# Side-chain choices in a minibinder for pathogenesis-related protein 1

The target is pathogenesis-related protein 1 from a flowering plant: MDSARMRGCYGAIIVSLLLISTTQAANYLSLINQFLAPQNAARVAIRMRPLVWDSRLARYAQWYANQRRKDCALRHSNGPYGENIFWGSGNGWTPSQAAVAWVAERKWYNYWSNSCAGGEECGHYTQVVWGRTRRVGCARVVCDGGRGVFMTCNYDPPGNYIGERPY

The starting design is a 66-residue minibinder: MKRKYRRYSRRELSALEFIERYLEYYREEARENGDPLAEEYVRIFELLKRRVEEEGVEFRASSSRR

Here is the predicted structure of the unmutated complex.
């Protein structure tokens, strides 16, 4: 390959790598927005400061989601953070779908009594709107062997202390 | 207490039945109050419904407590 042709090959490779890099950045920003937008909409609806994405929490979430890839089990990490987890069969579940499933629990939550309608779950919503919680980081993995999609969000400071109000 | 009530929860209801309970409620919230959150929830749950109908998929969730 002559000198001009080698420079042309390097140029095409560099442009392809730049395009892949910008696409990956856009996909990651889309993932962040898909996780955050429904959660922060729920916080803004009660006049609460939005959560801030935290890369340290996102790395923790990614590490844990990677551990779950083998079995896709709906199991908590039991770390120092608050945690919402989601599993769905198939491979098409999106972060916004998980986040909405979590915050739609608002339907069952009674603010005045700080209680959840009997037989229902409100703990995803109450963690999302936990007043002291400031930061969030999340991850999504497609599990091995067609076992589904696992998603997790971690919250700091943690919420859902038994007997305390989210707000 | 919440695990005791799983009989009425996601595993006792089909994924479609679960989604429809939220859709019914939030469609009314959107119509009556013009609530932009309710409108977004309806849009997302309609996408979930389509996925469940097309693929026959299920989902579950859990939240930690302290």
């Amino acid at each position: 390959m002559d000198s001009a042709r080698m420079r042309g090959c390097y140029g095409a490779i560099i442009v392809s790598l730049l395009l892949i890099s910008t696409t990956q950045a856009a996909n990651y920003l889309s993932l962040i927005n898909q996780f955050l937008a429904p959660q922060n909409a729920a916080r803004v609806a009660i006049r609460m400061r939005p959560l801030v994405w935290d890369s340290r929490l996102a790395r923790y979430a990614q590490w844990y989601a990677n551990q779950r890839r083998k079995d896709c089990a709906l199991r908590h990490s039991n770390g120092p953070y608050g945690e919402n987890i989601f599993w769905g069969s198939g491979n098409g579940w999106t972060p916004s779908q998980a986040a909405v499933a979590w915050v739609a629990e608002r339907k069952w939550y009674n603010y005045w009594s700080n209680s959840c309608a009997g037989g229902e779950e409100c703990g995803h919503y109450t963690q999302v709107v936990w007043g002291r919680t400031r930061r969030v980081g999340c991850a999504r993995v497609v599990c091995d062997g067609g076992r589904g999609v696992f998603m997790t969000c971690n919250y700091d400071p943690p919420g859902n202390y038994i007997g305390e109000r989210p707000y | 207490m919440k695990r005791k009530y799983r009989r009425y929860s996601r595993r006792e209801l089909s994924a479609l039945e679960f989604i429809e309970r939220y859709l019914e409620y939030y469609r009314e919230e959107a119509r009556e109050n013009g609530d932009p959150l309710a409108e977004e929830y309806v849009r997302i749950f309609e996408l979930l419904k389509r996925r469940v109908e097309e693929e026959g998929v299920e989902f579950r969730a859990s939240s930690s407590r302290r």

The site has two main parts. Two binder helices lie against the target's surface from W93 to W108, most of which is helical. The binder's tail then runs as a strand beside target I85 to W87 and ends near the target's N160 loop.

Every structure here is computed, and every verdict on binding is inferred from those structures, with nothing measured. Each trial makes one mutation in the template, the best binder so far, and is compared with it.

1. What does L37→F do in the binder's second helix? The leucine rests against target A41. The mutant is less likely to bind, by the model. It cannot be placed reliably on the target, so its contacts are unknown, but a rigid aromatic ring may fit poorly in the space leucine occupies.

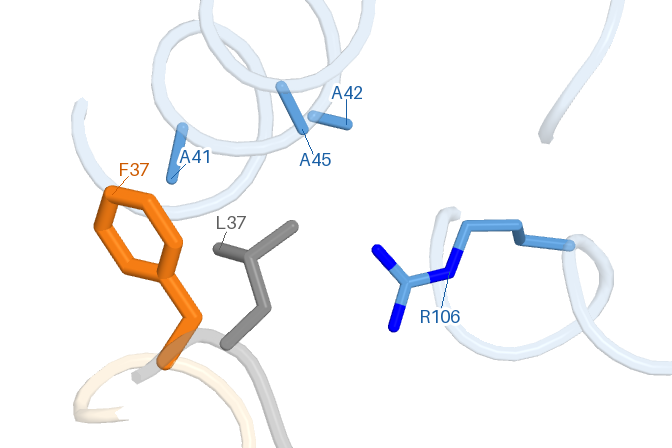
L37→F near target A41, A42, A45 and R106, with the old side chain gray, the new one orange and the target's residues blue. In every panel, a dashed line is a polar contact in that particular model; the text follows the consensus of the predictions, so the two can differ.

2. How does Y22→L fare in the first helix? The tyrosine lies against target A104, K107 and W108 and hydrogen-bonds to W108. Predicted affinity is about the same, and the template stays. Leucine keeps those neighbors without the hydrogen bond, while binder F18 replaces binder R21 against W108. Either the bond adds little or the new packing makes up for it.

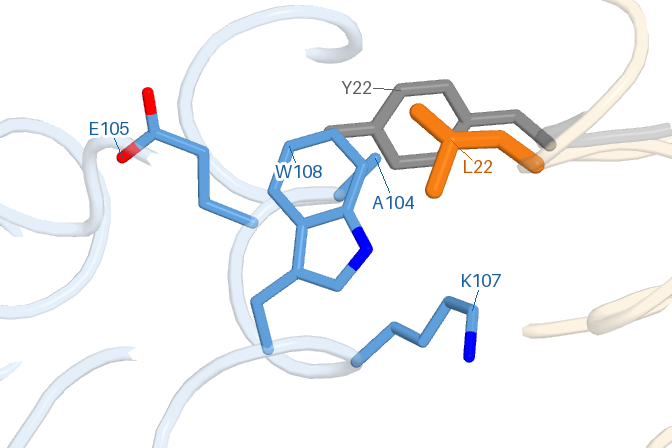
Y22→L beside target A104, E105, K107 and W108.

3. What about Y22→M? This replaces the same tyrosine, on target A104, K107 and W108, with a flexible, unbranched side chain. Predicted affinity is far higher, and the mutant becomes the template. Methionine has the same partners as leucine, and binder F18 again takes over from R21 on target W108, so the contacts alone do not explain the gap. Methionine may follow this surface more closely than a branched side chain or a ring can.

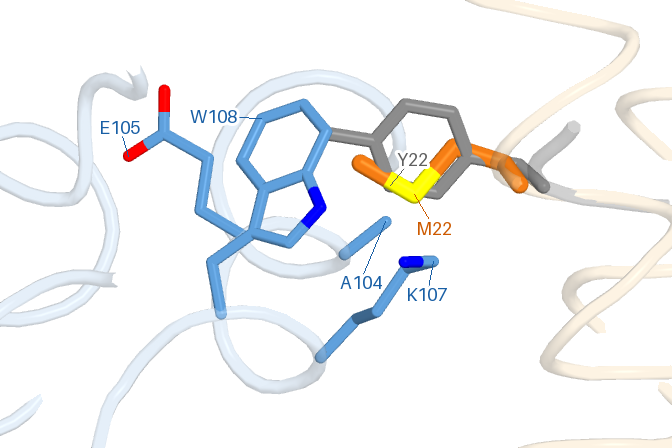
Y22→M beside target A104, E105, K107 and W108.

4. What happens when E58→K reverses a charge just before the binder's strand? The glutamate leans on target W87, and its backbone hydrogen-bonds to target S89. The mutation is predicted to destabilize the complex greatly. Lysine retains all these contacts, so the cause may be longer-range electrostatics, perhaps an unwelcome positive charge near binder R60.

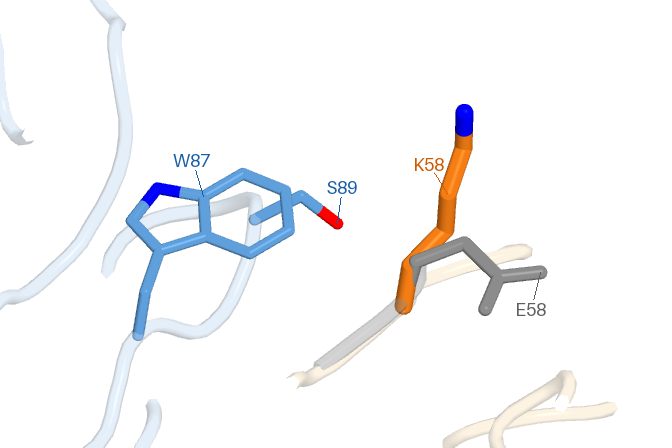
E58→K with target W87 and S89.

5. How does the strand respond to F59→P? The phenylalanine sits against target F86 and W93. The predicted effect is strongly negative, and the model finds no dependable bound arrangement. Proline removes the aromatic ring, restricts the backbone and lacks an amide hydrogen, so it probably harms both the packing and the shape of the strand.

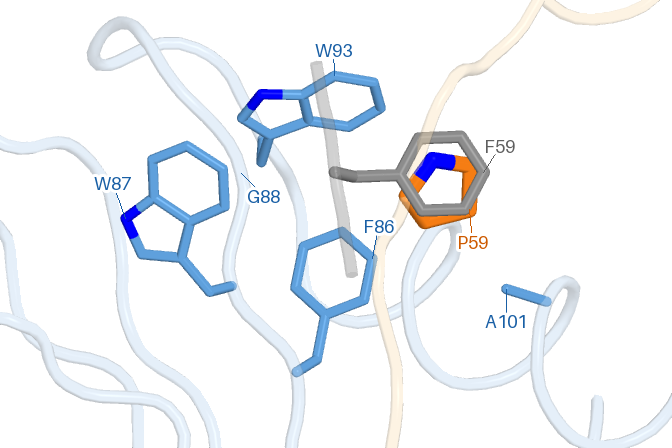
F59→P among target F86, W87, G88, W93 and A101.

6. What comes of R51→I in the second helix? The arginine lies along target G92 and W93. This variant is much less likely to bind, by the model. Isoleucine loses both contacts and only grazes target Q97, which suggests that a short, branched side chain cannot span the distance to that loop.

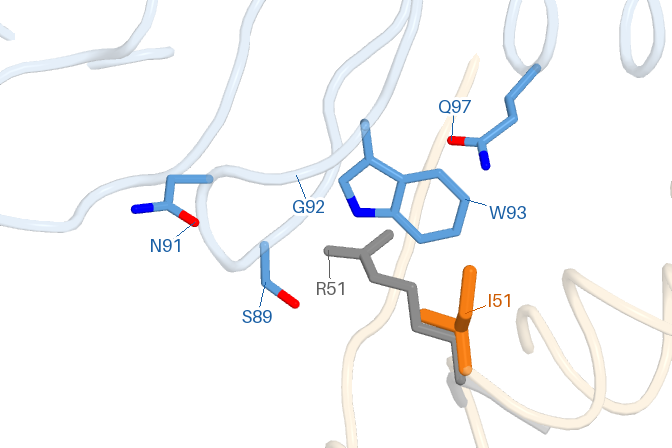
R51→I near target G92, W93 and Q97.

7. What does L37→M make of the leucine's contact with target A41? Predicted affinity is lower. Methionine still meets A41, and binder R21 regains its packing against target W108, so no lost contact accounts for the decline. Since phenylalanine also fares worse here, leucine's particular size and shape may suit this spot.

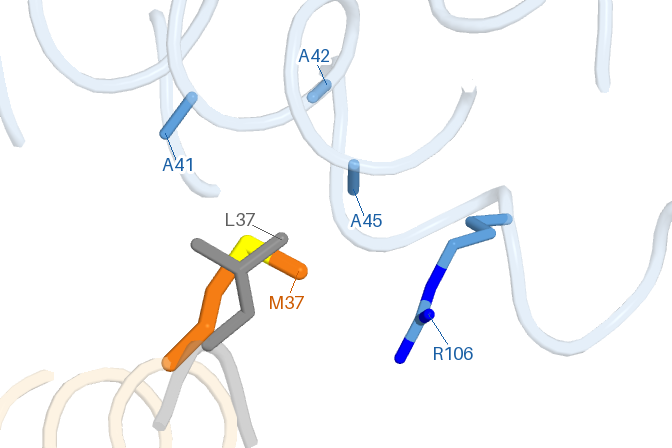
L37→M near target A41, A42, A45 and R106.

8. How does R10→N play out in a loop near the binder's N terminus? The arginine touches target W108 and E121. The predicted effect is roughly neutral, leaving the template as it is. The shorter asparagine makes no lasting contact with the target, so the arginine's packing seems to contribute little.

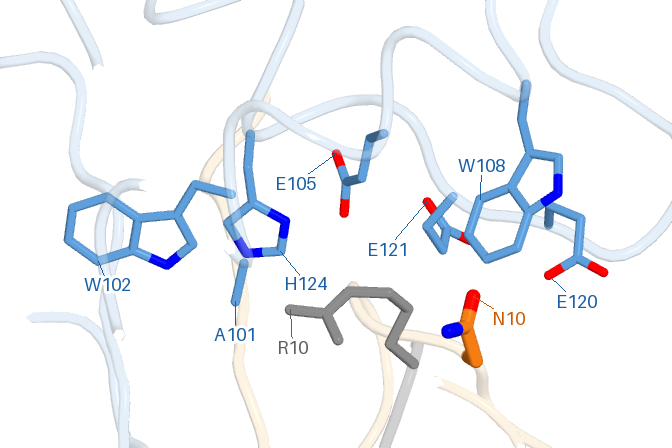
R10→N with nearby target residues, including E105, W108 and E121.

9. What follows from L47→Q in the second helix? This leucine has no consistent contact with the target. The mutation is predicted to stabilize the complex and joins M22 in the template. Glutamine only brushes target Q97, which hardly explains the gain. A polar amide may be better suited than leucine to a position at the water-facing edge of the interface.

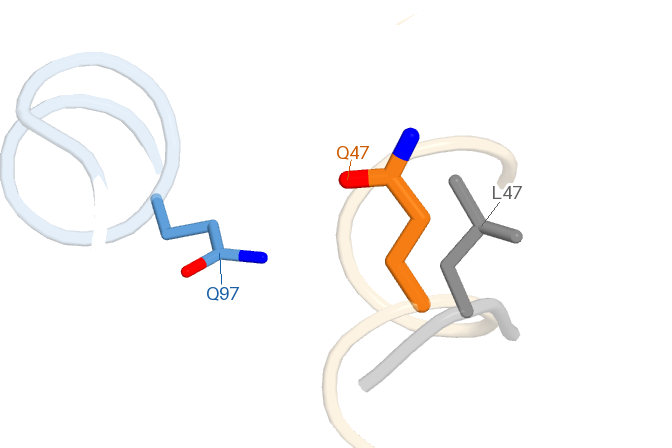
L47→Q beside target Q97.

10. What if F59→L puts an aliphatic side chain where the ring meets target F86 and W93? Predicted affinity is lower, so phenylalanine stays. Leucine reaches both partners and costs less than proline does, but it probably covers these aromatic residues less fully than a broad, flat ring.

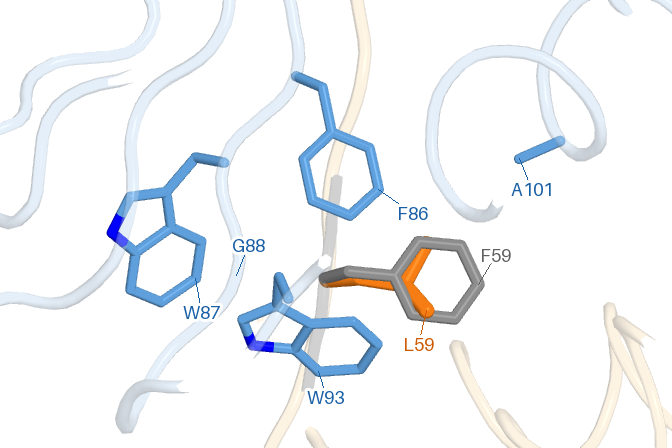
F59→L among target F86, W87, G88, W93 and A101.

11. What does the added methyl group of S62→T do in the strand? The serine nestles against target L74, H76 and I85, hydrogen-bonding to H76 and, through its backbone, to I85 and H124. The mutant is about as likely to bind, by the model, and is not kept. Threonine preserves this network, presumably because it also has a hydroxyl and suits strands. The backbones of binder S63 and S64 gain hydrogen bonds to target H76, with no evident benefit.

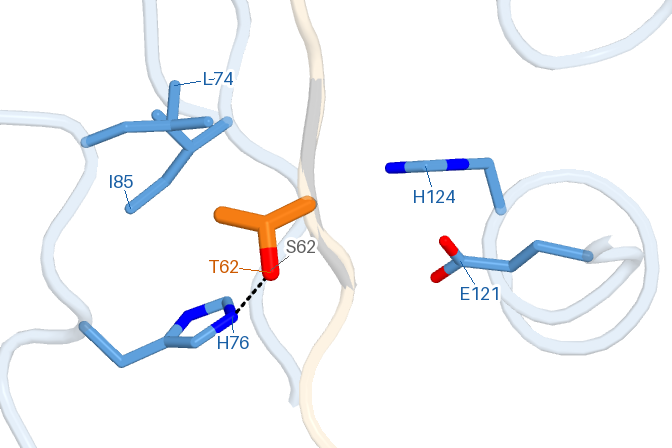
S62→T with target L74, H76, I85, E121 and H124.

12. How does L48→M affect the second helix, where leucine presses against target W93 and Q97? The predicted effect is positive, and M48 is carried forward. Methionine holds the same partners, and binder V52, a helical turn away, now also meets W93. The more flexible side chain may let the helix settle more snugly around the tryptophan.

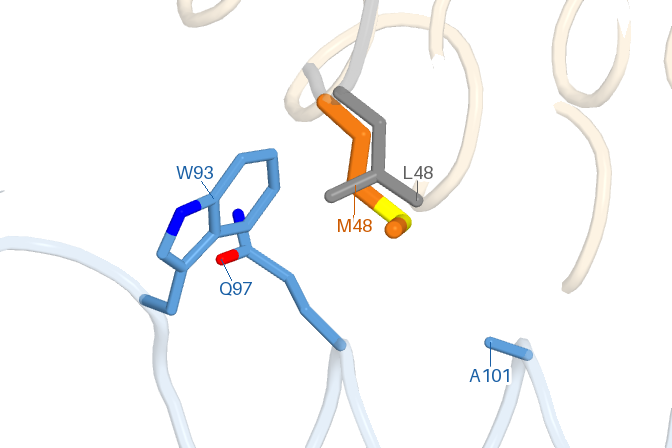
L48→M beside target W93, Q97 and A101.

13. What does V57→L change in the loop after that helix? The valine contacts target S89 and W93. Predicted affinity is essentially unchanged, and the template keeps valine. Leucine touches the same residues, while a salt bridge elsewhere, from binder D35 to target R106, is lost. The position appears to have room for either aliphatic side chain.

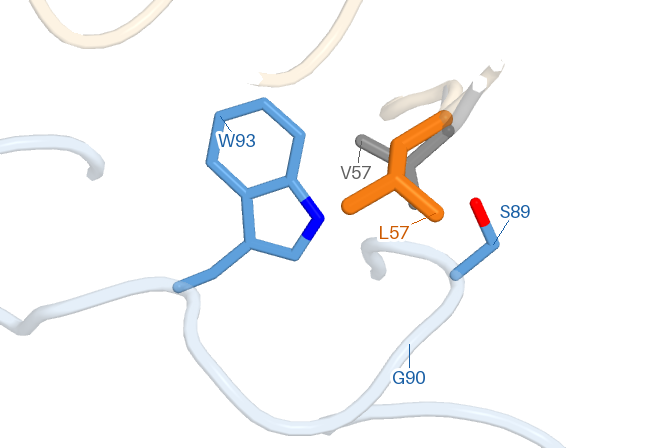
V57→L near target S89, G90 and W93.

14. What happens when E58→N removes the negative charge? In the current template, the glutamate's backbone hydrogen-bonds to target S89 and W93. The complex is predicted to be about as stable, so the mutation is set aside. Asparagine keeps those bonds, which need no particular side chain. Taken with trial 4, this suggests that lysine's penalty comes from what it adds, since the acid seems dispensable.

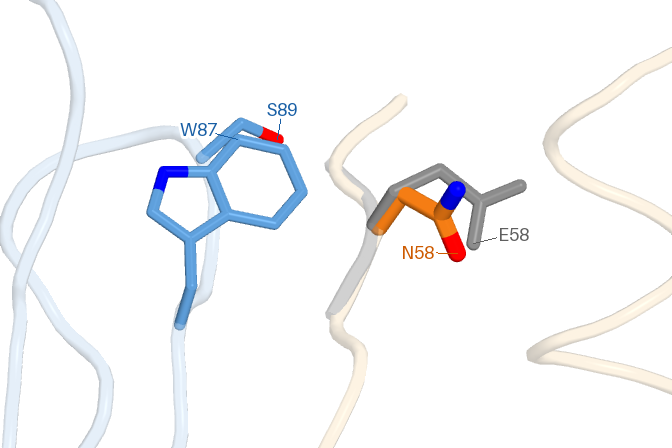
E58→N with target W87 and S89.

15. How does R21→Q fare in the first helix, where arginine forms a salt bridge with target E120? The predicted effect is negligible, and arginine remains. Glutamine makes only glancing contact with target K107, W108 and E120. Surface salt bridges often yield little because both charges must give up contact with water, and that may apply here.

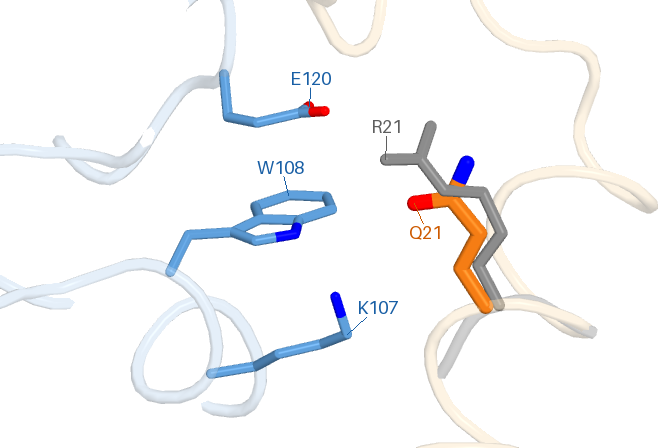
R21→Q near target K107, W108 and E120.

16. What does R65→Q do in the binder's tail? The arginine only skims target N160. Predicted affinity stays about level, and the template is unchanged. Glutamine settles against target I162, but a contact so near the chain's end may be too exposed or mobile to count for much.

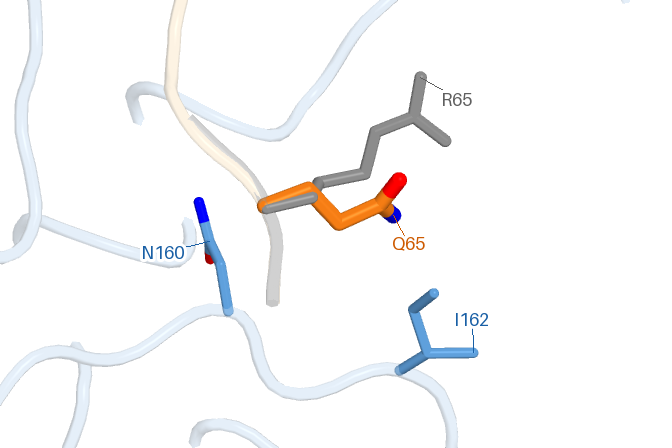
R65→Q beside target N160 and I162.

17. What is the effect of the charge reversal R10→E? In this template, the arginine forms a salt bridge with target E105 as well as touching W108 and E121. The mutant is about equally likely to bind, by the model, and is not adopted. Glutamate holds no persistent contact with the target. As with asparagine, the result suggests that the interface depends little on this side chain.

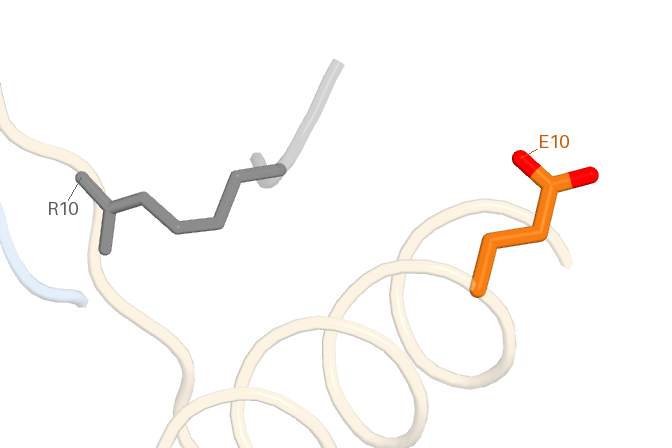
R10→E, with the old binder laid onto the new pose and no target residue close enough to be drawn.

The best design overall carries Y22→M, L47→Q and L48→M, and its predicted affinity is far higher than that of the starting design. Its interface is modelled with confidence.

Its sequence is: MKRKYRRYSRRELSALEFIERMLEYYREEARENGDPLAEEYVRIFEQMKRRVEEEGVEFRASSSRR

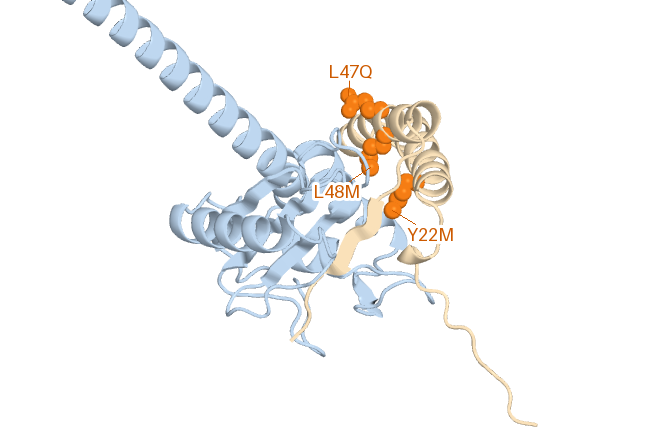
The whole final complex, with the target pale blue, the binder pale orange and the side chains that differ from the start as orange spheres.

So what does this target want from a binder? Along the helices, the predictions favor adaptable hydrophobic side chains: above all methionine at binder position 22, against target A104, K107 and W108, and another at 48, against target W93 and Q97. They also prefer polar glutamine to leucine at position 47, on the edge.

Around target W93, the predictions favor an aromatic ring at binder position 59 and the long reach of arginine at 51. Against target A41, leucine is the best of the residues tried at 37. The binder's strand and tail lie along the target through backbone hydrogen bonds, with either serine or threonine at 62. Binder Y26, Y41, I44 and F45 also line the modelled interface, though no trial tests them.

The choices to avoid, by the model, are proline or leucine at binder position 59, isoleucine at 51, lysine at 58, and phenylalanine or methionine at 37. The mutations tried at 10, 21, 57 and 65 make little predicted difference, even when a salt bridge disappears. On this surface, the predictions seem to reward the fit of a few side chains more than a longer list of contacts.